# Nanobody mutations against a bacterial nucleotidyltransferase domain protein

The target is a nucleotidyltransferase domain protein from Eubacteriales.

Target sequence: MKMHSQEQIQTITKEIVDEVIQLLQENVYKIVLYGSYARGDFTKESDIDVLILLNCDKEQVMKYRKQISRLSSRIGLKNDVEVSLLLRDRETFEKQGDTLPFYKNVKKEGVALYE

Starting nanobody, numbered sequentially along the chain: QVQLVESGGGLVQPGGSLRLSCAASGSNFGLKVMGWYRQAPGKQRELVAHIYVSGNTKYADSVKGRFTISRDNAKNTVYLQMNSLKPEDTAVYYCNERNLDVGSRGSINRGSSNSWGQGTQVTVSS

Predicted complex (target, then binder):
């Protein structure tokens, strides 16, 4: 995998946002970049980590998993980078955000791509 | 530490235009959500516009259609093009990073930073 310039990251994240909104429409609450790309300490081996928060319950979130997995693979292949798209319901993120280490880290370092 | 330097303000007649610039220091500028804010005398600082990492933008209703936020990541610079200026736009304008806030619904959209610059004065008067 290659290091991406800030312009390339902007292009990839815009593609992620546009495709996710096209697929999930009004169900999307927020799209958040986290991990090394949000911190700015990414390497050429780093994934682009994105959390997608939905306004639906856990069961409805599950029905989009395959479509989102295919989307992440297509965008990742096109741009020569691993893309990790994680789906979660808004309620769990808001309730668990101050207790679970993963959600605490997202709140601390996350960068909104859409809200 | 991030330093933010606003420029481009001035005195302009109603209906006029100004372009504000915000030079930011820092290695991760293109990975930040950036915003323009303004503060009129005796009022609270308010958000005017955001630009996200993706390039998507959001505007306050009072400026929508008249103001355009943009960024140039190669220059670590954010711009605010202000057209059709009104006396109500008179304020000191600031740029800042916008951090994610996932508290209450109202808190989710608020920016916060201790790295405010000096701002640039915009005065719209005949």
């Amino acid at each position: 995998m290659k290091m991406h310039s800030q312009e390339q990251i902007q292009t990839i994240t815009k593609e992620i946002v546009d495709e996710v909104i096209q697929l999930l429409q009004e169900n999307v609450y927020k799209i958040v970049l986290y991990g090394s790309y949000a911190r700015g300490d990414f390497t050429k081996e780093s994934d682009i980590d994105v959390l997608i928060l939905l306004n639906c319950d856990k069961e409805q979130v599950m029905k989009y998993r395959k479509q989102i997995s295919r989307l992440s693979s297509r965008i990742g292949l096109k741009n020569d980078v691993e893309v990790s798209l994680l789906l979660r319901d808004r309620e769990t993120f808001e309730k668990q955000g101050d207790t679970l280490p993963f959600y605490k880290n997202v709140k601390k370092e996350g960068v909104a791509l859409y809200e | 530490q991030v330093q933010l330097v606003e420029s481009g303000g001035g005195l302009v007649q109603p209906g006029g235009s100004l372009r504000l610039s915000c030079a930011a220091s820092g290695s991760n500028f293109g990975l930040k959500v950036m915003g323009w804010y303004r503060q009129a005398p005796g009022k609270q600082r308010e958000l005017v516009a955001h630009i996200y990492v993706s390039g998507n933008t959001k505007y306050a209703d009072s400026v929508k259609g008249r103001f355009t936020i943009s960024r140039d990541n190669a220059k670590n610079t954010v711009y605010l093009q202000m057209n059709s200026l009104k006396p109500e736009d008179t304020a000191v304008y600031y740029c800042n990073e916008r951090n994610l806030d996932v508290g209450s619904r109202g808190s989710i959209n608020r920016g916060s930073s201790n790295s405010w610059g000096q701002g640039t004065q915009v005065t719209v008067s005949s």

Every structure and every verdict on binding below comes from computation; nothing here has been measured at the bench.

## Trial 1: N56→G and D101→N

Problem: N56 sits in CDR2 and D101 in CDR3. One mutation removes a polar side chain, and the other removes a negative charge. How does the starting nanobody respond to both?

Solution: Predicted binding is weaker, so the starting design remains the parent. Neither it nor the variant settles into a binding arrangement that the model trusts, so there are no contacts to explain the drop or to divide the blame between the two mutations.

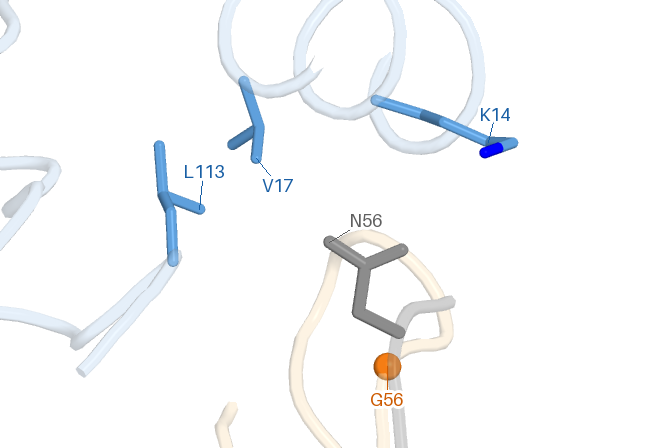
Close-up of N56→G, with the old side chain in gray, the new one in orange and target residues K14, V17 and L113 in blue. The close-ups each come from a single predicted structure, whose polar contacts are dashed; the text follows the consensus of the predictions, so the two can differ.

## Trial 2: L100→F and I108→V

Problem: Both positions are in CDR3. L100 gains an aromatic ring, while I108 becomes slightly smaller and stays nonpolar. Does the pair change anything?

Solution: Computed binding is about the same, and the parent is kept. F100 only grazes target K107, K108, E109 and G110, and V108 has no lasting contact with the target. The parent offers no reliable pose for comparison, but such light contact fits a flat result.

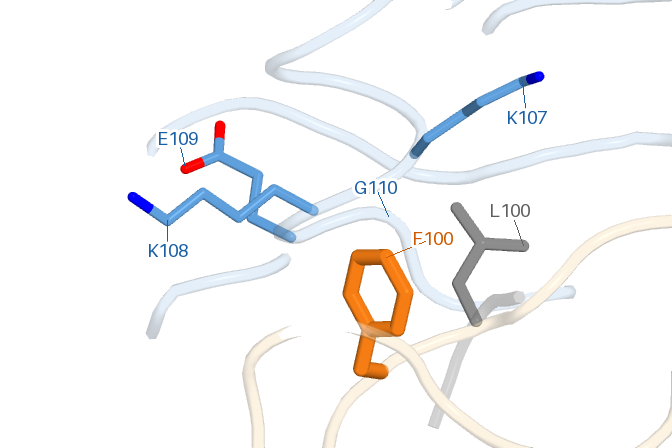
Close-up of L100→F, with target residues K107, K108, E109 and G110.

## Trial 3: L100→A

Problem: The same CDR3 position now goes the other way, from leucine to a very small side chain. What does trimming do?

Solution: The variant is predicted to bind far more tightly and becomes the parent. The model now places the nanobody with confidence, and A100 rests against target E109 and G110. A likely reason is size: a small side chain may let CDR3 lie close to the target here, where neither leucine nor the bulkier phenylalanine gives a convincing fit.

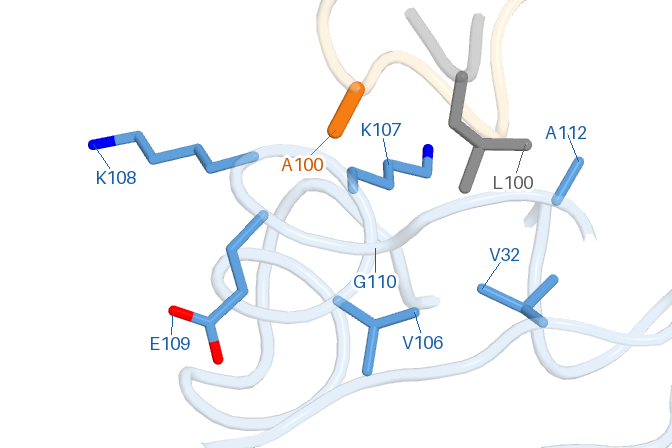
Close-up of L100→A, with target residues V32, V106, K107, K108, E109, G110 and A112.

## Trial 4: Y52→N

Problem: Y52, in CDR2, is large and aromatic with a hydroxyl group. Can a small polar asparagine stand in for it?

Solution: The modelled interaction gets much weaker, and the parent stands. In the parent, Y52 covers target A112, L113 and E115 and also hydrogen-bonds to E115. With N52, the trusted pose is gone. Asparagine is polar but lacks the ring, so it probably cannot replace that broad contact.

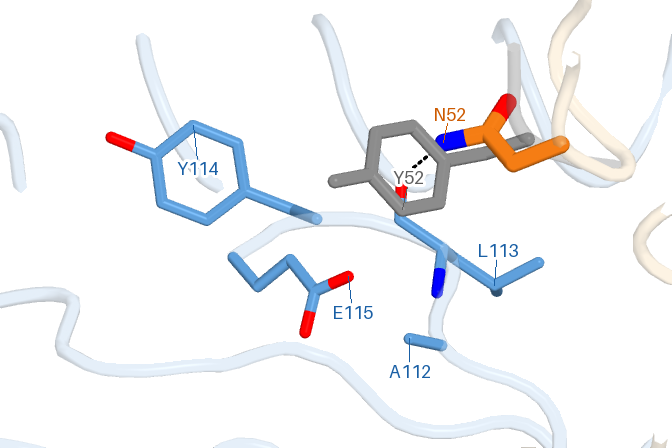
Close-up of Y52→N, with target residues A112, L113, Y114 and E115.

## Trial 5: R98→K and G103→D

Problem: Both residues are in CDR3. R98→K keeps a positive charge, while G103→D adds a negative one. Does the parent tolerate the pair?

Solution: The variant is predicted to bind far more weakly, so the parent is unchanged. R98 had formed a salt bridge with target E115, and G103 had lightly touched K30, F93 and K107. Neither new residue has a dependable placement. Since lysine could in principle still pair with E115, charge alone does not account for the loss, and the two mutations cannot be separated.

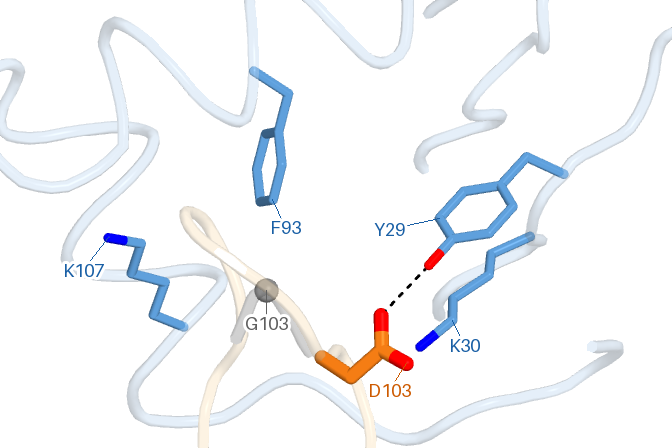
Close-up of G103→D, with target residues Y29, K30, F93 and K107.

## Trial 6: V33→D, M34→Q and D101→F

Problem: Two CDR1 residues become more polar, and a charged CDR3 residue becomes aromatic. What is the combined effect?

Solution: Computed binding goes up, and this triple variant is the new parent. D101 had only brushed target K107 and G110; F101 packs against V32, F93, V106 and K107. D33 keeps V33's contact with A112 and adds a side-chain hydrogen bond to that residue's backbone. Q34, like M34, has no steady target contact.

The nanobody also shifts: L31 meets Q6, and G30 and R71 hydrogen-bond to Q10, while A100 loses its packing on E109 and G110. An aromatic side chain plausibly suits the nonpolar surface around F101, but the gain belongs to the set.

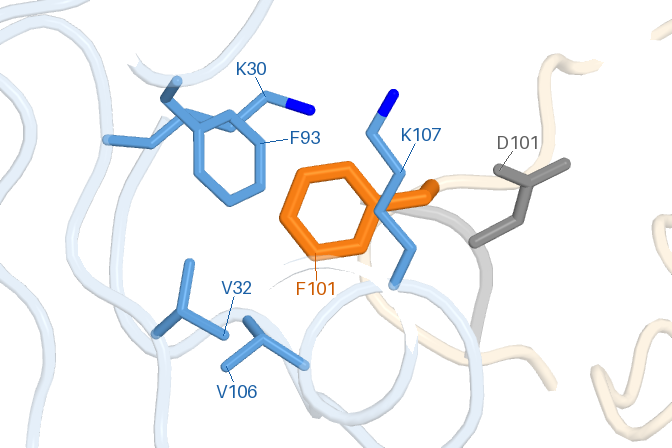
Close-up of D101→F, with target residues K30, V32, F93, V106 and K107.

## Trial 7: F29→N and K32→I

Problem: In CDR1, a nonpolar ring gives way to a polar side chain, and a positive charge gives way to a nonpolar one. Can the loop absorb this exchange?

Solution: Predicted binding is much weaker, and the parent is retained. F29's light touch on target Q6 disappears, and residue 32 moves from grazing V111 to grazing Q10. The larger changes are nearby: as the pose shifts, G30 loses its backbone hydrogen bond to Q10, L31 its packing on Q6, and D33 its bond to the backbone of A112. New packing by N56 on V17 and by F101 on G40 does not make up for this in the prediction.

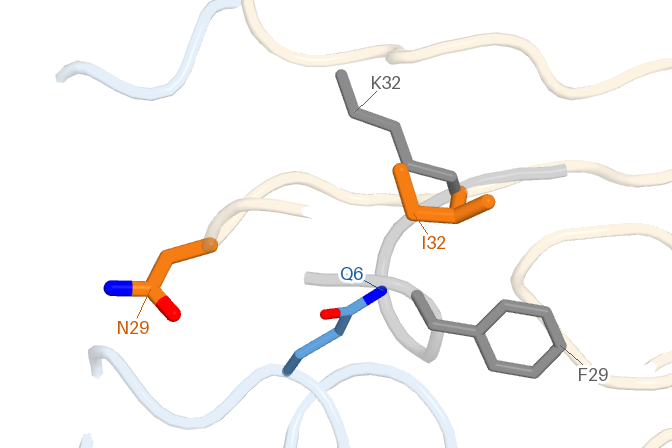
Close-up of F29→N and K32→I, with target residue Q6.

## Trial 8: F29→Y, Y52→W and N99→T

Problem: These mutations touch all three CDRs, and two of them swap one aromatic residue for another. Is similar chemistry enough?

Solution: The trio is predicted to impair binding severely, leaving the parent in place. W52 still covers target A112, L113 and E115, and reaches Y114, but the hydrogen bond to E115 is lost. T99 lacks N99's bond to the backbone of K108, and Y29 has no steady contact. D33 also loses its hold on A112, and G30 its bond to Q10. Tryptophan has no hydroxyl, which may explain the missing E115 bond, though not the whole decline.

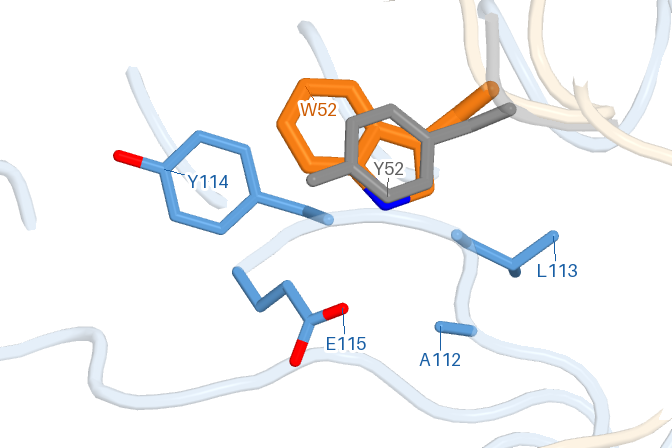
Close-up of Y52→W, with target residues A112, L113, Y114 and E115.

## Trial 9: S54→V and R110→E

Problem: In CDR2, a small polar residue becomes nonpolar; in CDR3, a positive charge becomes negative. Which way does the prediction move?

Solution: The modelled interaction gets stronger, and the double variant becomes the parent. S54 packed on target T13 and L113 and hydrogen-bonded to L113's backbone. V54 gives up that bond but packs on T13, K14 and L113, a trade that may favor a nonpolar side chain. Residue 110 has no steady target contact in either form. Elsewhere, N28 gains hydrogen bonds to Q6 and the backbone of Y37, L31 reaches Y37, and R71 lets go of Q10. The share due to each mutation is unknown.

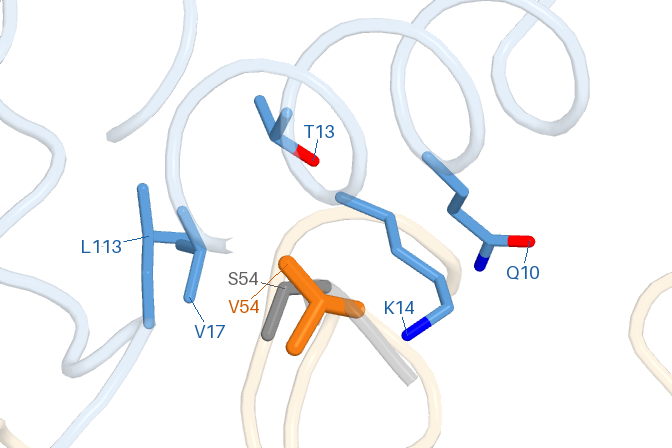
Close-up of S54→V, with target residues Q10, T13, K14, V17 and L113.

## Trial 10: L31→Y and R98→Y

Problem: Tyrosine replaces a nonpolar residue in CDR1 and a charged one in CDR3. Does it serve in both places?

Solution: Computed binding goes down sharply, so the parent holds. L31 had nestled among target Q6, I9, Y37 and F42, and R98 had formed a salt bridge with E115. The model finds no reliable position for either tyrosine. Tyrosine carries no positive charge to pair with E115, which probably contributes, but the cost of each mutation is not isolated.

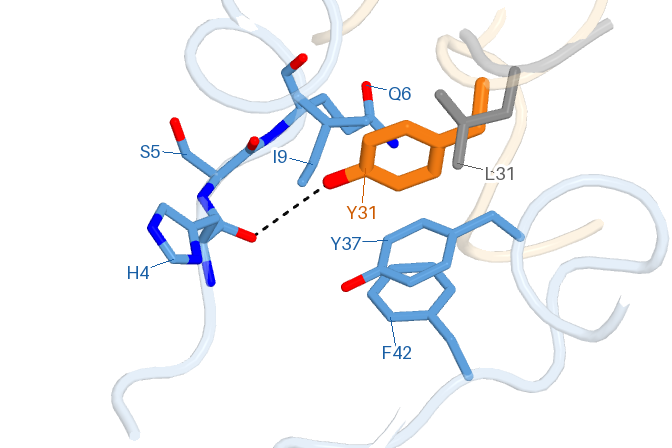
Close-up of L31→Y, with target residues H4, S5, Q6, I9, Y37 and F42.

## Trial 11: K58→Y and F101→N

Problem: K58, in CDR2, loses its charge and gains a ring, while F101, in CDR3, becomes small and polar. What follows?

Solution: The pair is predicted to bind far more weakly, and the parent is kept. K58's side chain had hydrogen-bonded to the backbone of target E115, and F101 had packed on K30, V32, L53, F93, V106 and K107. Both sets of contacts vanish along with the confident pose. Polar asparagine is likely a poor substitute on that largely nonpolar surface, though K58→Y may also do harm.

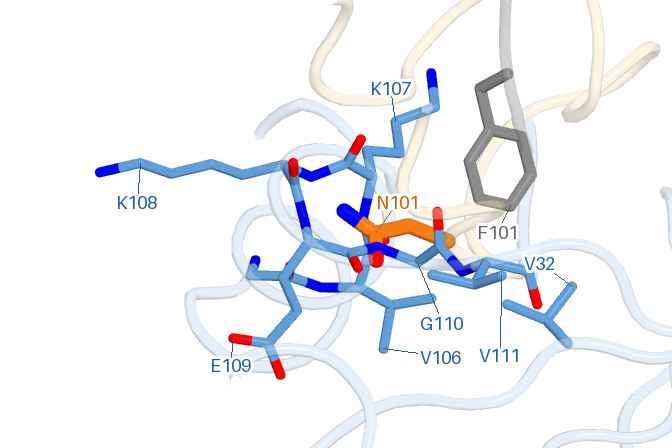
Close-up of F101→N, with target residues V32, N105, V106, K107, K108, E109, G110 and V111.

## Trial 12: V54→I and G111→D

Problem: V54 grows slightly in CDR2, and G111 in CDR3 acquires a negative charge. Is a larger nonpolar residue at 54 an advantage here?

Solution: Not in this pairing: predicted binding is much weaker, and the parent remains. I54 keeps the packing on target T13, K14 and L113 and even adds V17, while residue 111 has no steady contact before or after. The losses lie elsewhere, in N28's hydrogen bond to Q6 and A100's packing on V32 and G110. These contacts do not show which mutation is responsible.

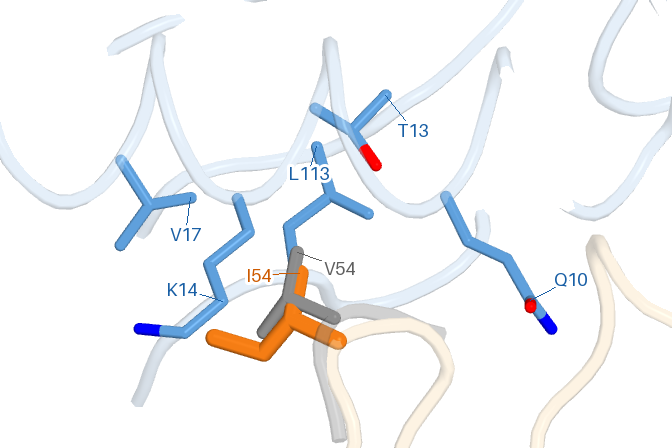
Close-up of V54→I, with target residues Q10, T13, K14, V17 and L113.

## Trial 13: I108→V

Problem: This CDR3 mutation, seen earlier beside L100→F, is now made alone. Does it matter by itself?

Solution: Computed binding barely moves, and the parent stays as it is. Neither I108 nor V108 holds a steady contact with the target, and both are nonpolar and similar in size, so a neutral result is unsurprising.

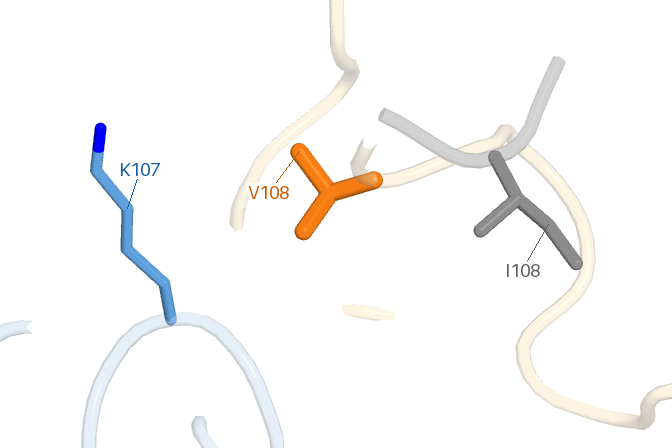
Close-up of I108→V, with target residue K107.

## Trial 14: N99→L and S113→G

Problem: Two polar CDR3 residues change, one to a larger nonpolar side chain and the other to glycine. What does the parent gain or lose?

Solution: The pair is predicted to improve binding and becomes the parent. N99's side chain had hydrogen-bonded to the backbones of target K107, K108 and G110. L99 exchanges those bonds for packing on E109 and G110, while A100 loses its own packing on G110. Nonpolar contact may outweigh the lost bonds, but S113→G, at a position without steady contact, could also contribute.

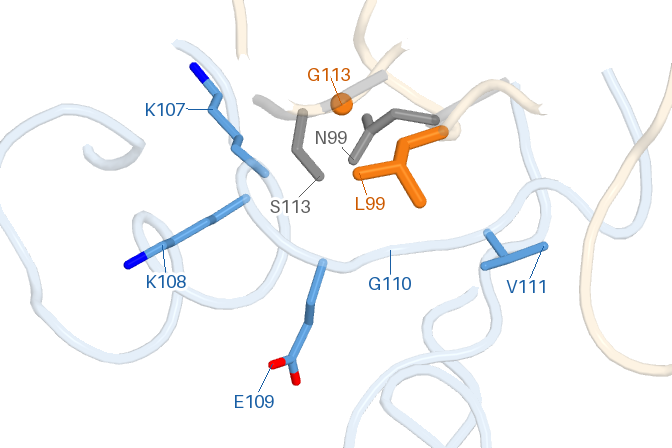
Close-up of N99→L and S113→G, with target residues K107, K108, E109, G110 and V111.

## Trial 15: L99→N, A100→L and F101→V

Problem: Three neighbors in CDR3 change together: one becomes polar, one grows and one shrinks. Can this stretch be rearranged?

Solution: The modelled interaction gets far weaker, and the parent is unchanged. N99 regains a hydrogen bond to the backbone of target K108 but gives up L99's packing. L100 keeps its backbone pairing with G110 yet loses the backbone bond to K30 and the packing on V111 and A112. V101 merely touches K30, where F101 had covered a broad patch; its smaller side chain probably reaches less of it. The three effects remain entangled.

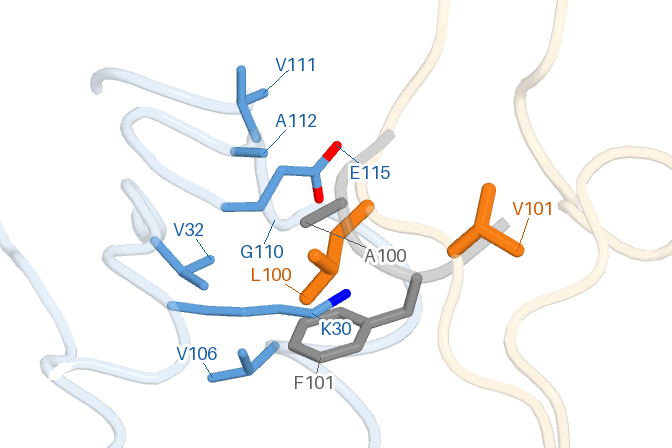
Close-up of A100→L and F101→V, with target residues K30, V32, V106, G110, V111, A112 and E115.

## Trial 16: F29→Y and V54→N

Problem: F29 gains a hydroxyl in CDR1, and V54 becomes polar in CDR2. Does added polarity help?

Solution: No; this variant is predicted to bind much more weakly, and the parent survives. N54 hydrogen-bonds to the backbone of target L113 and still packs on T13 and K14, but it loses V54's packing on L113. Y29 drops F29's faint contact with Q6. Nearby, N28 loses its bonds to the backbones of Y37 and A38. The new bond at 54 evidently does not rescue the pair, perhaps because nonpolar contact matters more there.

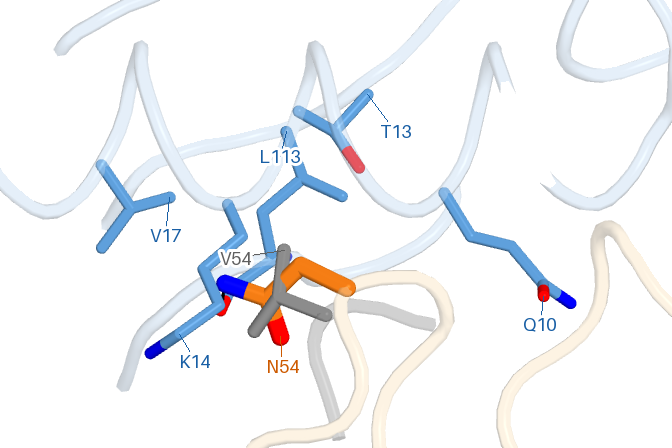
Close-up of V54→N, with target residues Q10, T13, K14, V17 and L113.

## Trial 17: F29→Q

Problem: F29 now changes alone, to a polar side chain without a ring. How much rests on this one residue?

Solution: A great deal, by this prediction: computed binding goes down sharply, and the parent is not replaced. F29 only skims target Q6, yet Q29 leaves no trustworthy pose. That small contact does not explain so large a loss. F29 may instead matter to the shape of CDR1 itself, but this is a guess.

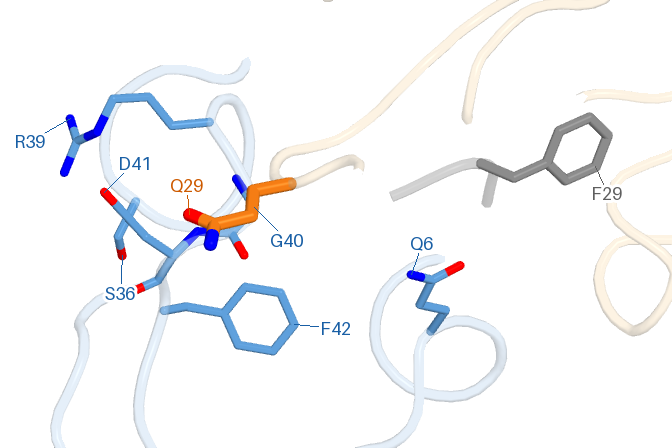
Close-up of F29→Q, with target residues Q6, S36, R39, G40, D41 and F42.

## The resulting design

The best design overall is the parent from trial 14, with V33→D, M34→Q, S54→V, N99→L, L100→A, D101→F, R110→E and S113→G. It is predicted to bind far more tightly than the starting nanobody, with a confident modelled interface.

Final sequence: QVQLVESGGGLVQPGGSLRLSCAASGSNFGLKDQGWYRQAPGKQRELVAHIYVVGNTKYADSVKGRFTISRDNAKNTVYLQMNSLKPEDTAVYYCNERLAFVGSRGSINEGSGNSWGQGTQVTVSS

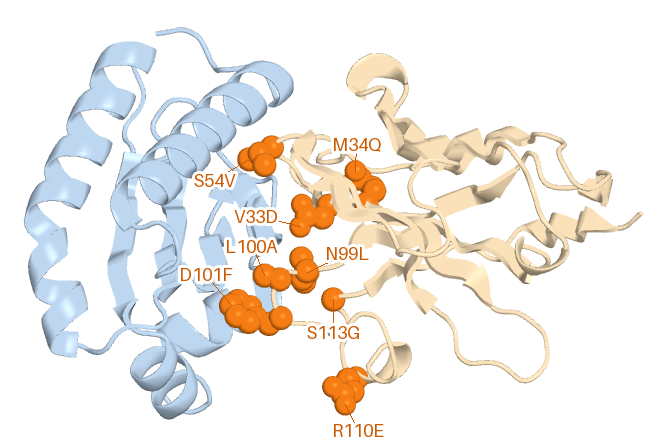
The whole final complex, with the target in pale blue, the nanobody in pale orange and the side chains that differ from the start as orange spheres.

## What this target wants from a binder

The predictions favor a CDR3 that is small at 100 and aromatic at 101. A100 is the best-supported choice, since L100→A alone brings a large gain; its backbone bonds to target K30 and G110. F101 fills the surface formed by K30, V32, L53, F93, V106 and K107, and both smaller replacements, N and V, appear in much weaker variants, though always with other mutations. Leucine at 99 looks favorable beside G110, with the same caution.

In CDR2, the predictions favor keeping Y52, whose ring and hydrogen bond serve A112 and E115; asparagine alone is very costly there. Valine at 54 suits T13, K14 and L113, while the isoleucine and asparagine versions fare badly in company. Around E115, R98 and K58 are best left alone, as every variant that changes either one falls sharply.

In CDR1, F29 should stay despite its slight contact. L31 suits the pocket of Q6, I9, Y37 and F42, and D33 offers a bond to the backbone of A112. What to avoid, then, is bulk at 100, polar residues at 29 and 101, and loss of the tyrosine at 52. I108→V, by contrast, appears neutral.